Scientist: The target is the bacterial chaperone NapD: MSRELHVSSLILQVMPPKMASVRQQILSFGNAELSVNDESKLVVVLEGPTEQAILATMDKINALKGVISTAMVYHQCEQLEEEEQ

The starting minibinder is: RLENENFIELQYRLAEAEAYLVLLEAGNKGLDDDQIDKVIRNSKAIIAKVDSELAKEAAKVVERVEKARAAVRASQ

Computed backbone of the complex, before any changes:
């Protein structure tokens, strides 16, 4: 079928002493880009081929030690170039 | 495949900008102003390269980010 790209952004609340560990673990997932944070907040941009893939990564993030909460604040799905109906 | 690169970057920049808009509108203080400038600048740059409905949506979000950041600055 068509090739889709899902891109989402999350806002995480993170225990400050765990921020470095949380960043490292999220980057290791391979489908995440980190953005600026303050002491306890982190913006994470995720990509995946399906909504299910995004949600699975979000579940992994929510389970990390030091992550207090996760909120998906944006989700977009677009078809990649050169798909034909 | 290089044609998809700009579109993919646009998706990332829009998702990032939406997150900052949420943070700013929720009244978060202490956000890194230089990083917000970077978000705005990078978003505008990619919006200029992509002719799509997504780019139009992104431009509206960036405008809202600019206004929200200006409101925070005016209150200081």

Colleague: All structures and binding changes here are computed predictions, not measurements.

Scientist: The first step is Glu16Val, in the binder's first helix. The glutamate rests against NapD's Ser35 and hydrogen-bonds to it. Is predicted binding diminished in this variant?

Colleague: Yes, it is predicted to be diminished. Valine only grazes target Val45, and hydrogen bonds from binder Gln11 and Tyr12 also disappear. The position probably needs a polar group that reaches the serine.

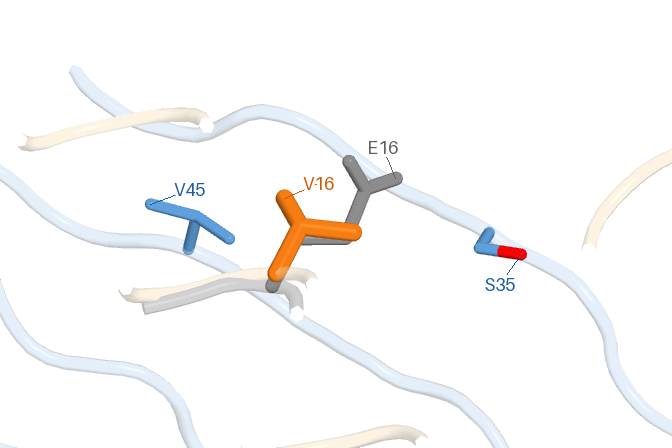
Glu16Val near target Ser35 and Val45, with the old side chain gray, the new one orange and target residues blue. These views use one predicted model apiece and draw its polar contacts as dashes; the text counts only contacts that most of the models share.

Scientist: Arg1Ala changes the binder's first residue, which has no lasting contact with NapD. Does it make the binder stickier?

Colleague: Yes, stickier in the prediction. Alanine makes no lasting contact either, so the contacts don't explain the gain. This variant becomes the template, the best design so far, on which further swaps are made.

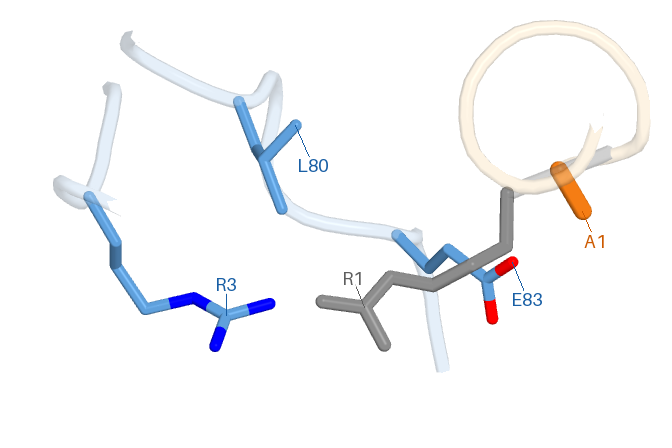
Arg1Ala, with target Arg3, Leu80 and Glu83.

Scientist: Binder Glu18, in the first helix, leans on target Tyr74. Does Glu18Arg confer improved recognition?

Colleague: No, predicted recognition worsens sharply. Arginine still meets Tyr74, but binder Gln11 loses its hydrogen bond to the backbone of target Leu5. The charge reversal may be responsible, though the contacts don't show how.

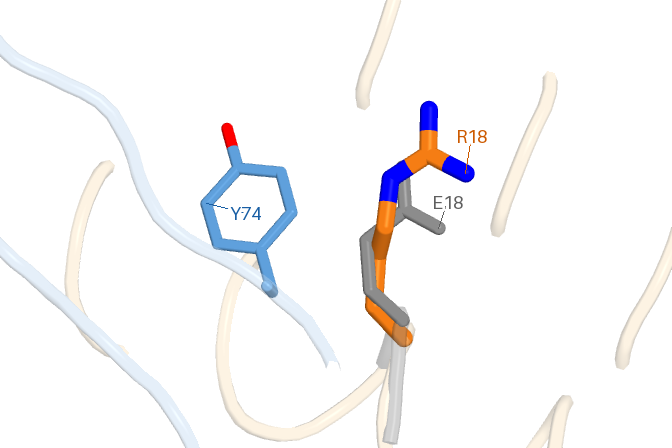
Glu18Arg beside target Tyr74.

Scientist: In the same helix, Ile8 touches target Leu5 and Leu80, while Tyr20 touches target Val43 and hydrogen-bonds to Ser35. Does the Ile8Phe/Tyr20Phe variant still hold on as well as the template?

Colleague: No, it is predicted to hold on far less well, with no reliable placement on NapD. Added bulk at position 8 or the missing hydroxyl at 20 could be the cause; this step can't separate them.

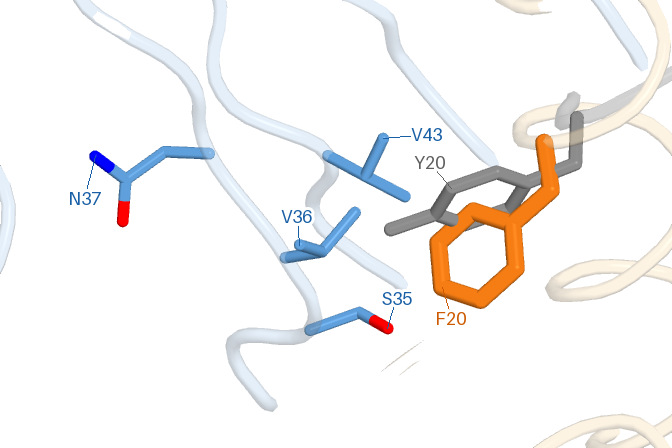
Tyr20Phe, with target Ser35, Val36, Asn37 and Val43.

Scientist: Binder Ala15, midway along that helix, sits against target Tyr74, and its backbone hydrogen-bonds to target Ser9. Is binding diminished in the Ala15His variant?

Colleague: Yes, computed binding is greatly diminished, and no dependable bound arrangement emerges. An imidazole ring is probably too large where the helix comes so close to NapD's strands.

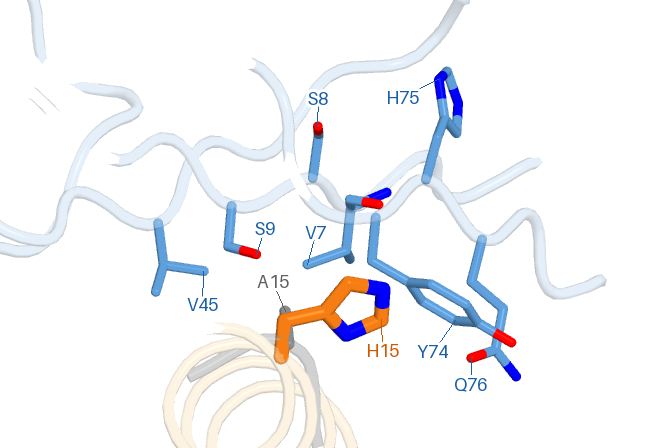
Ala15His among target Val7, Ser9, Tyr74 and Gln76.

Scientist: Ile8Thr changes the binder's contact with target Leu5 and Leu80. Does it make the binder stickier?

Colleague: No, much less sticky by prediction. Threonine keeps Leu5 but loses Leu80, and binder Gln11 loses its hydrogen bond to NapD's backbone. Threonine is branched like isoleucine but shorter and polar, so it likely covers these leucines poorly.

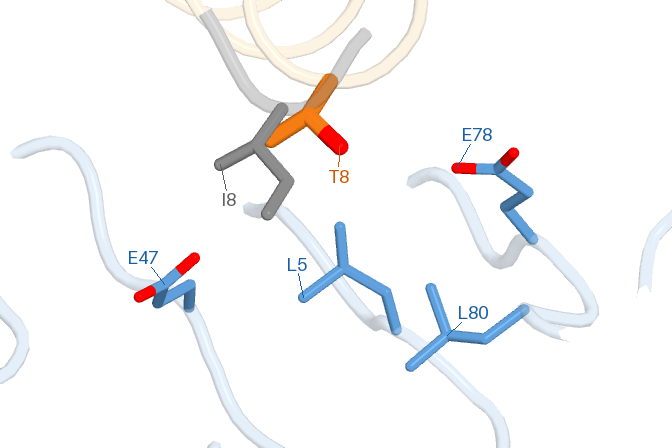
Ile8Thr, with target Leu5 and Leu80.

Scientist: Gln11, in the binder's first helix, makes that bond to target Leu5 and lies against Val7 and Glu78. Does Gln11Val improve recognition?

Colleague: No, modelled recognition is far worse, and the binder's position becomes uncertain. Valine may be too short to span those residues, and its branching near the backbone suits helices poorly.

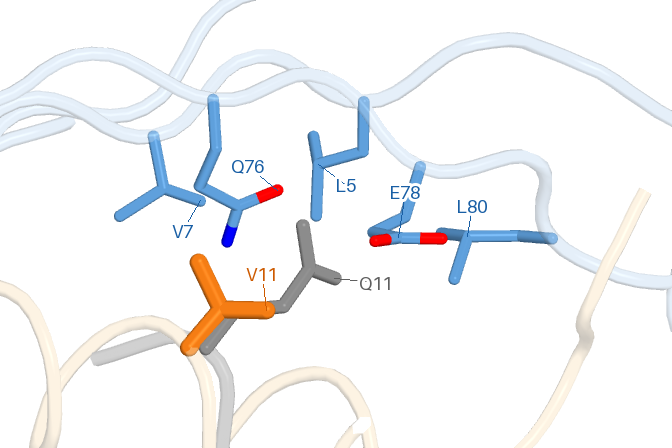
Gln11Val laid onto the template's pose, with target Leu5, Val7 and Glu78.

Scientist: Asn28, in the loop after the binder's first helix, hydrogen-bonds to target Lys41. Does the Asn28Tyr variant hold on as well as before?

Colleague: No, its predicted hold is much weaker, without a trustworthy bound structure. A large aromatic ring probably can't replace a compact amide in this polar contact, or it may disturb the loop.

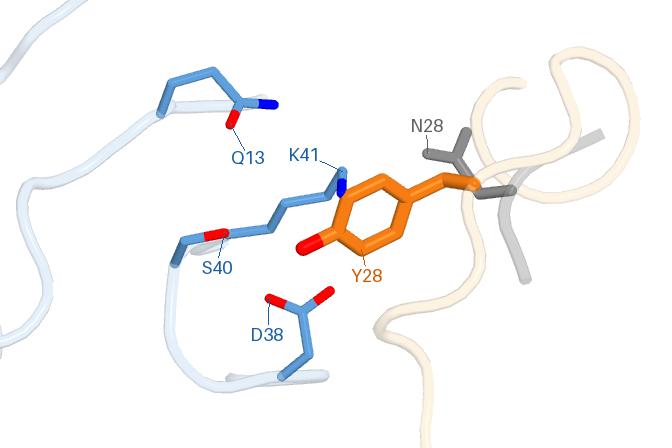
Asn28Tyr overlaid on the template's pose, near target Asp38 and Lys41.

Scientist: Gln11Met/Tyr12Lys changes neighbors in the first helix. The glutamine contacts target Leu5, Val7 and Glu78; the tyrosine touches target Glu33, Val45 and Glu47, hydrogen-bonding to the last. Is binding diminished?

Colleague: No, it is predicted to be greatly enhanced, and both swaps enter the template. Methionine gives up the backbone hydrogen bond but nestles against Leu5, Val7 and Glu78. Lysine lies along Val45 and forms a salt bridge with Glu47. A flexible nonpolar chain plausibly suits the leucine and valine, and a positive charge the glutamate, but neither swap can be credited alone.

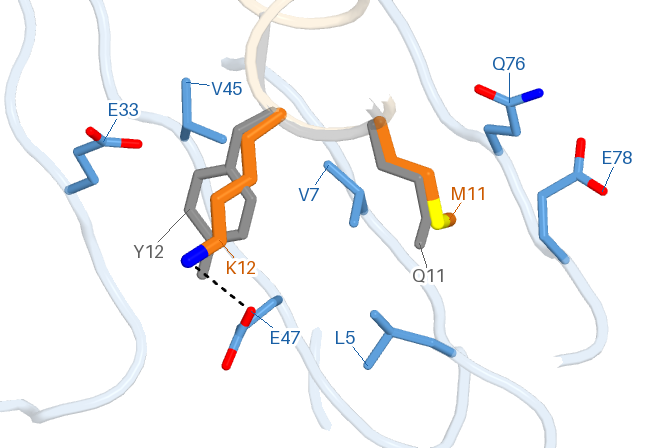
Gln11Met/Tyr12Lys, with target Leu5, Val7, Val45, Glu47 and Glu78.

Scientist: Also in that helix, Arg13 forms a salt bridge with target Glu33, and Leu23 meets target Ile11 and Lys41. Does Arg13Lys/Leu23Val make the binder stickier?

Colleague: No, it is expected to be far less sticky, and no convincing complex emerges. Both swaps preserve chemical character but shorten the side chain, so lost reach at either position may be the problem.

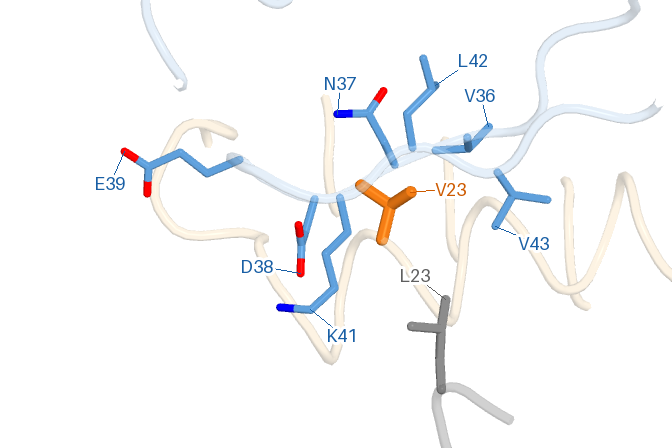
Leu23Val placed on the template's pose, near target Val36, Lys41 and Val43.

Scientist: Glu53, in the binder's third helix, has no persistent contact with NapD. Does Glu53Pro confer improved recognition?

Colleague: No, predicted recognition is essentially unaffected, and the template keeps glutamate. Proline doesn't engage NapD either. It often disrupts helices, but seems tolerated at this spot away from the interface.

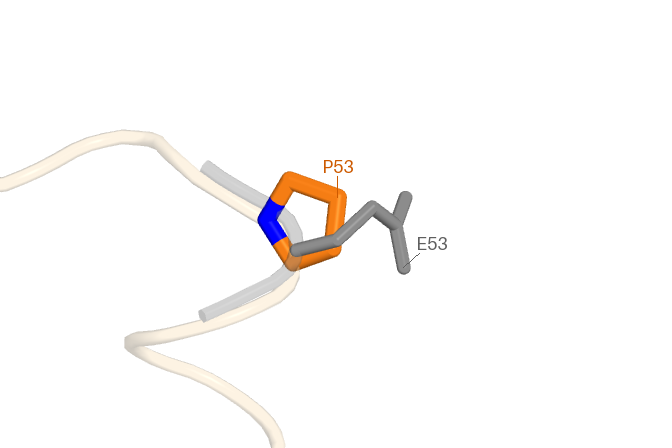
Glu53Pro, with no target residue close enough to draw.

Scientist: Ala15Phe replaces the binder alanine beside target Ser9 and Tyr74. Does this variant still hold on as well?

Colleague: No, it holds on far less well in the prediction. Phenylalanine keeps the backbone bond to Ser9 and touches target Val7, Ser8, Tyr74 and Gln76. However, binder Phe7 and Ile8 lose target Leu80, and binder Asn4 loses its bond to target Glu81's backbone. The ring seems to pry the start of the helix away.

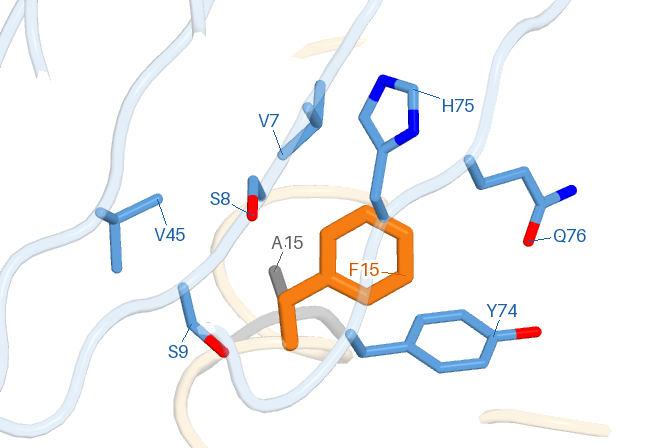
Ala15Phe among target Val7, Ser8, Ser9, Tyr74 and Gln76.

Scientist: Phe7, in the binder's first helix, rests on target Glu78 and Leu80. Glu57, in its third, just brushes target Tyr74 and Gln76. Is binding diminished with Phe7Leu/Glu57Trp?

Colleague: Yes, predicted binding falls steeply. Tryptophan settles against Tyr74, but leucine scarcely reaches Glu78 and Leu80, and binder Ile8 loses Leu80 too. Removing the phenyl ring is a plausible cause, though tryptophan may share the blame.

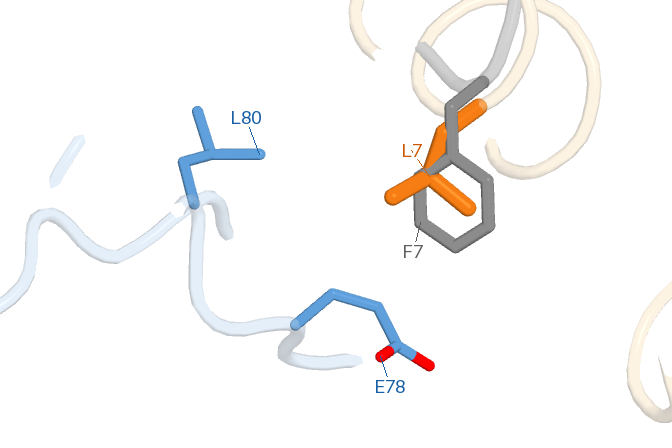
Phe7Leu beside target Glu78 and Leu80.

Scientist: Binder Ala19, one helical turn past Ala15, lies against target Val43. Does Ala19His make the binder stickier?

Colleague: No, far less sticky as modelled. The binder can't be placed with any certainty, so the histidine's contacts are unknown. There is probably room for a methyl group against Val43, but not for a polar ring.

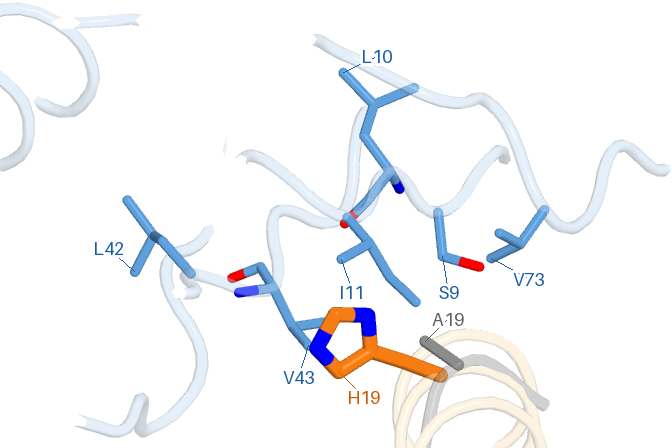
Ala19His laid onto the template's pose, with target Ser9, Ile11, Val43 and Val73.

Scientist: Phe7Ala/Ile8Thr changes the binder pair covering target Leu5, Glu78 and Leu80. Does it confer improved recognition?

Colleague: No, computed recognition is much worse. Alanine makes no stable contact and threonine keeps only Leu5. The binder shifts, and its Asn4 and Tyr20 lose their hydrogen bonds to NapD's backbone. This fits a need for substantial nonpolar side chains here, although Ile8Thr was already costly alone and the alanine's own effect isn't isolated.

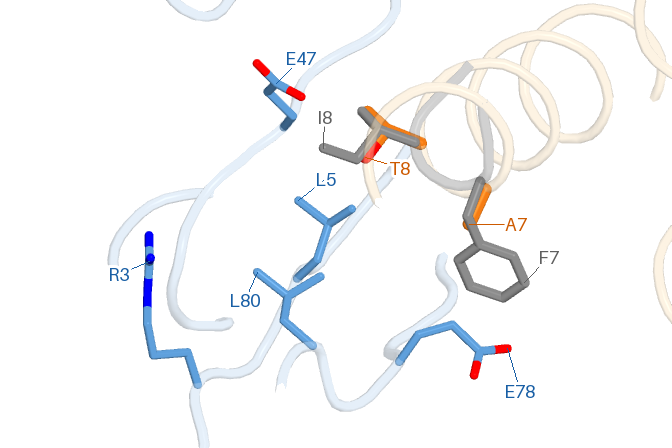
Phe7Ala/Ile8Thr, with target Leu5, Glu78 and Leu80.

Scientist: Ala15His comes up again, now on the template carrying Met11 and Lys12. The alanine still contacts target Ser9 and Tyr74. Does this variant hold on as well as the template?

Colleague: No, it is again predicted to hold on far less well. This time histidine has a definable position, against target Val7, Ser8, Tyr74 and Gln76, with the backbone bond to Ser9 intact. Binder Leu14 loses Tyr74, however. As with phenylalanine, the ring's new contacts seem to come at the expense of the helix's fit.

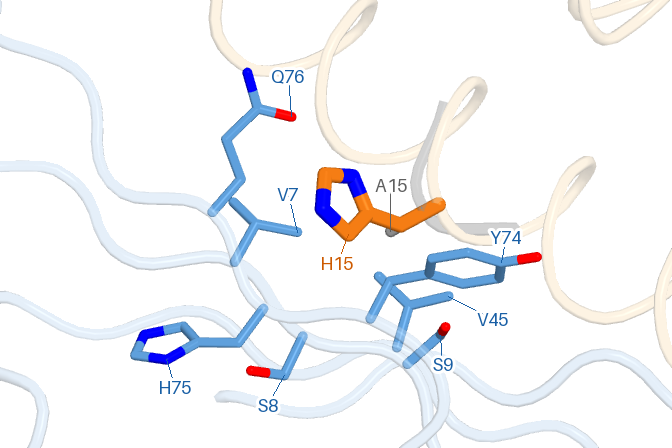
Ala15His, with target Val7, Ser8, Ser9, Tyr74 and Gln76.

Scientist: Binder Met11 lies across target Leu5, Val7 and Glu78, while Gly30, in the binder's loop, only skims target Asp38. Is binding diminished in the Met11His/Gly30Arg variant?

Colleague: Yes, predicted binding is diminished. Histidine keeps methionine's partners, adds target Gln76 and hydrogen-bonds to target Tyr74, while arginine rests against Asp38. These contacts don't account for the loss. Burying a polar ring or giving up glycine's flexibility could each carry a cost.

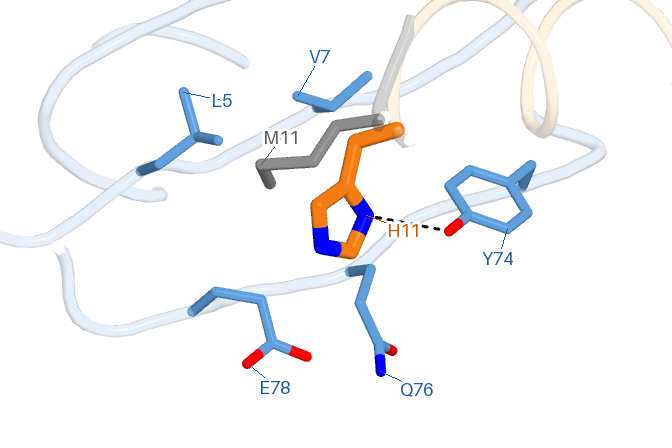
Met11His, with target Leu5, Val7, Tyr74, Gln76 and Glu78.

Scientist: Ala15Ser adds a hydroxyl to the binder side chain next to target Ser9 and Tyr74. Does it make the binder stickier?

Colleague: No, less sticky in the prediction, though the loss is smaller than with either ring. Serine keeps alanine's contacts and adds hydrogen bonds to both the side chain and backbone of Ser9. Those bonds may not repay the cost of stripping water from the hydroxyl and fitting it into a tight space.

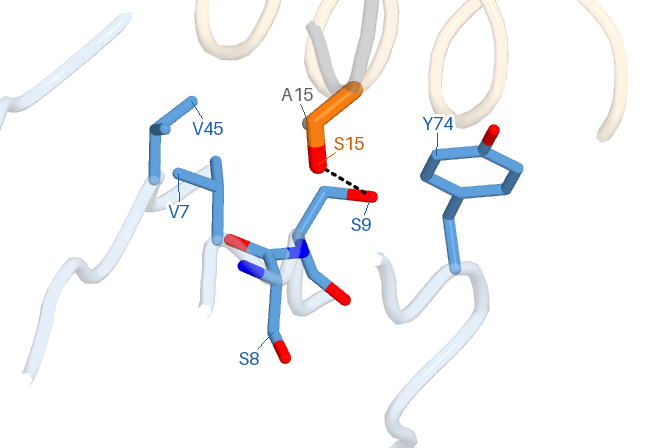
Ala15Ser among target Val7, Ser8, Ser9, Val45 and Tyr74.

Scientist: Binder Tyr20, late in the first helix, touches target Ser35 and Val43, hydrogen-bonding to that serine and to the backbone of target Val36. Does Tyr20Leu confer improved recognition?

Colleague: Yes, predicted recognition improves, and the swap joins the template. Leucine makes neither hydrogen bond and only brushes Val36, but binder Leu31 now settles against target Val36 and Asn37. Meanwhile binder Val22 loses target Val73, and binder Glu16 comes near the like-charged target Glu33. The smaller side chain may let the binder's loop close in enough to outweigh those costs. It also shows that the tyrosine's hydroxyl is dispensable in this prediction.

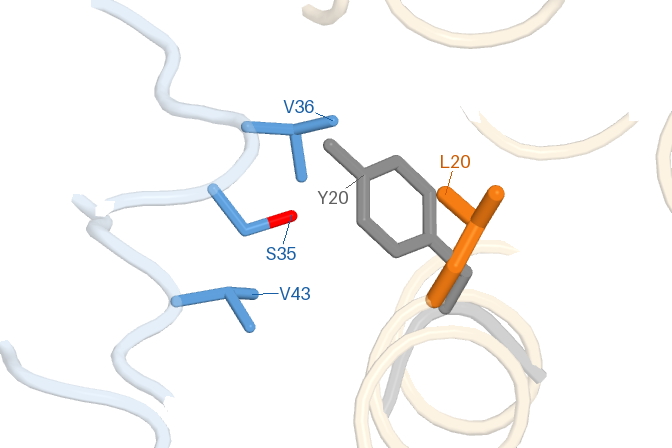
Tyr20Leu, with target Ser35, Val36 and Val43.

Scientist: Which design comes out best overall?

Colleague: The one carrying Arg1Ala/Gln11Met/Tyr12Lys/Tyr20Leu. It is predicted to bind far better than the starting design, with a confidently modelled interface. Its sequence is: ALENENFIELMKRLAEAEALLVLLEAGNKGLDDDQIDKVIRNSKAIIAKVDSELAKEAAKVVERVEKARAAVRASQ

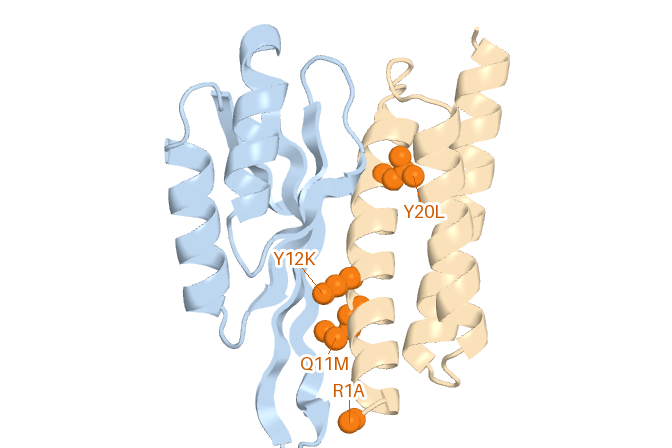
The whole final complex, with NapD pale blue, the binder pale orange and the side chains that differ from the start as orange spheres.

Scientist: What does NapD want from a binder?

Colleague: The predictions favor a helix lying close along NapD's strands. At one end, binder Phe7, Ile8 and Met11 provide nonpolar cover for target Leu5, Val7, Glu78 and Leu80. At the other, binder Val22 and Leu23 meet target Ile11. In between, binder Leu14, Ala15 and Glu18 gather around target Tyr74, and alanine is preferred at both 15 and 19.

Along the edge, they favor positive side chains at binder positions 12 and 13, facing target Glu47 and Glu33, a polar group at 16 for target Ser35, and a compact amide at 28. Leucine does better than tyrosine at 20, and alanine better than arginine at 1.

They argue against rings at 15, 19 or 28, a positive charge at 18, and short branched replacements at 8, 11 or 16. Shortening 7, 13 or 23 also looks risky, though that evidence comes only from paired swaps. Extra contacts or hydrogen bonds at one position don't ensure better predicted binding; the fit of the whole helix appears to matter more.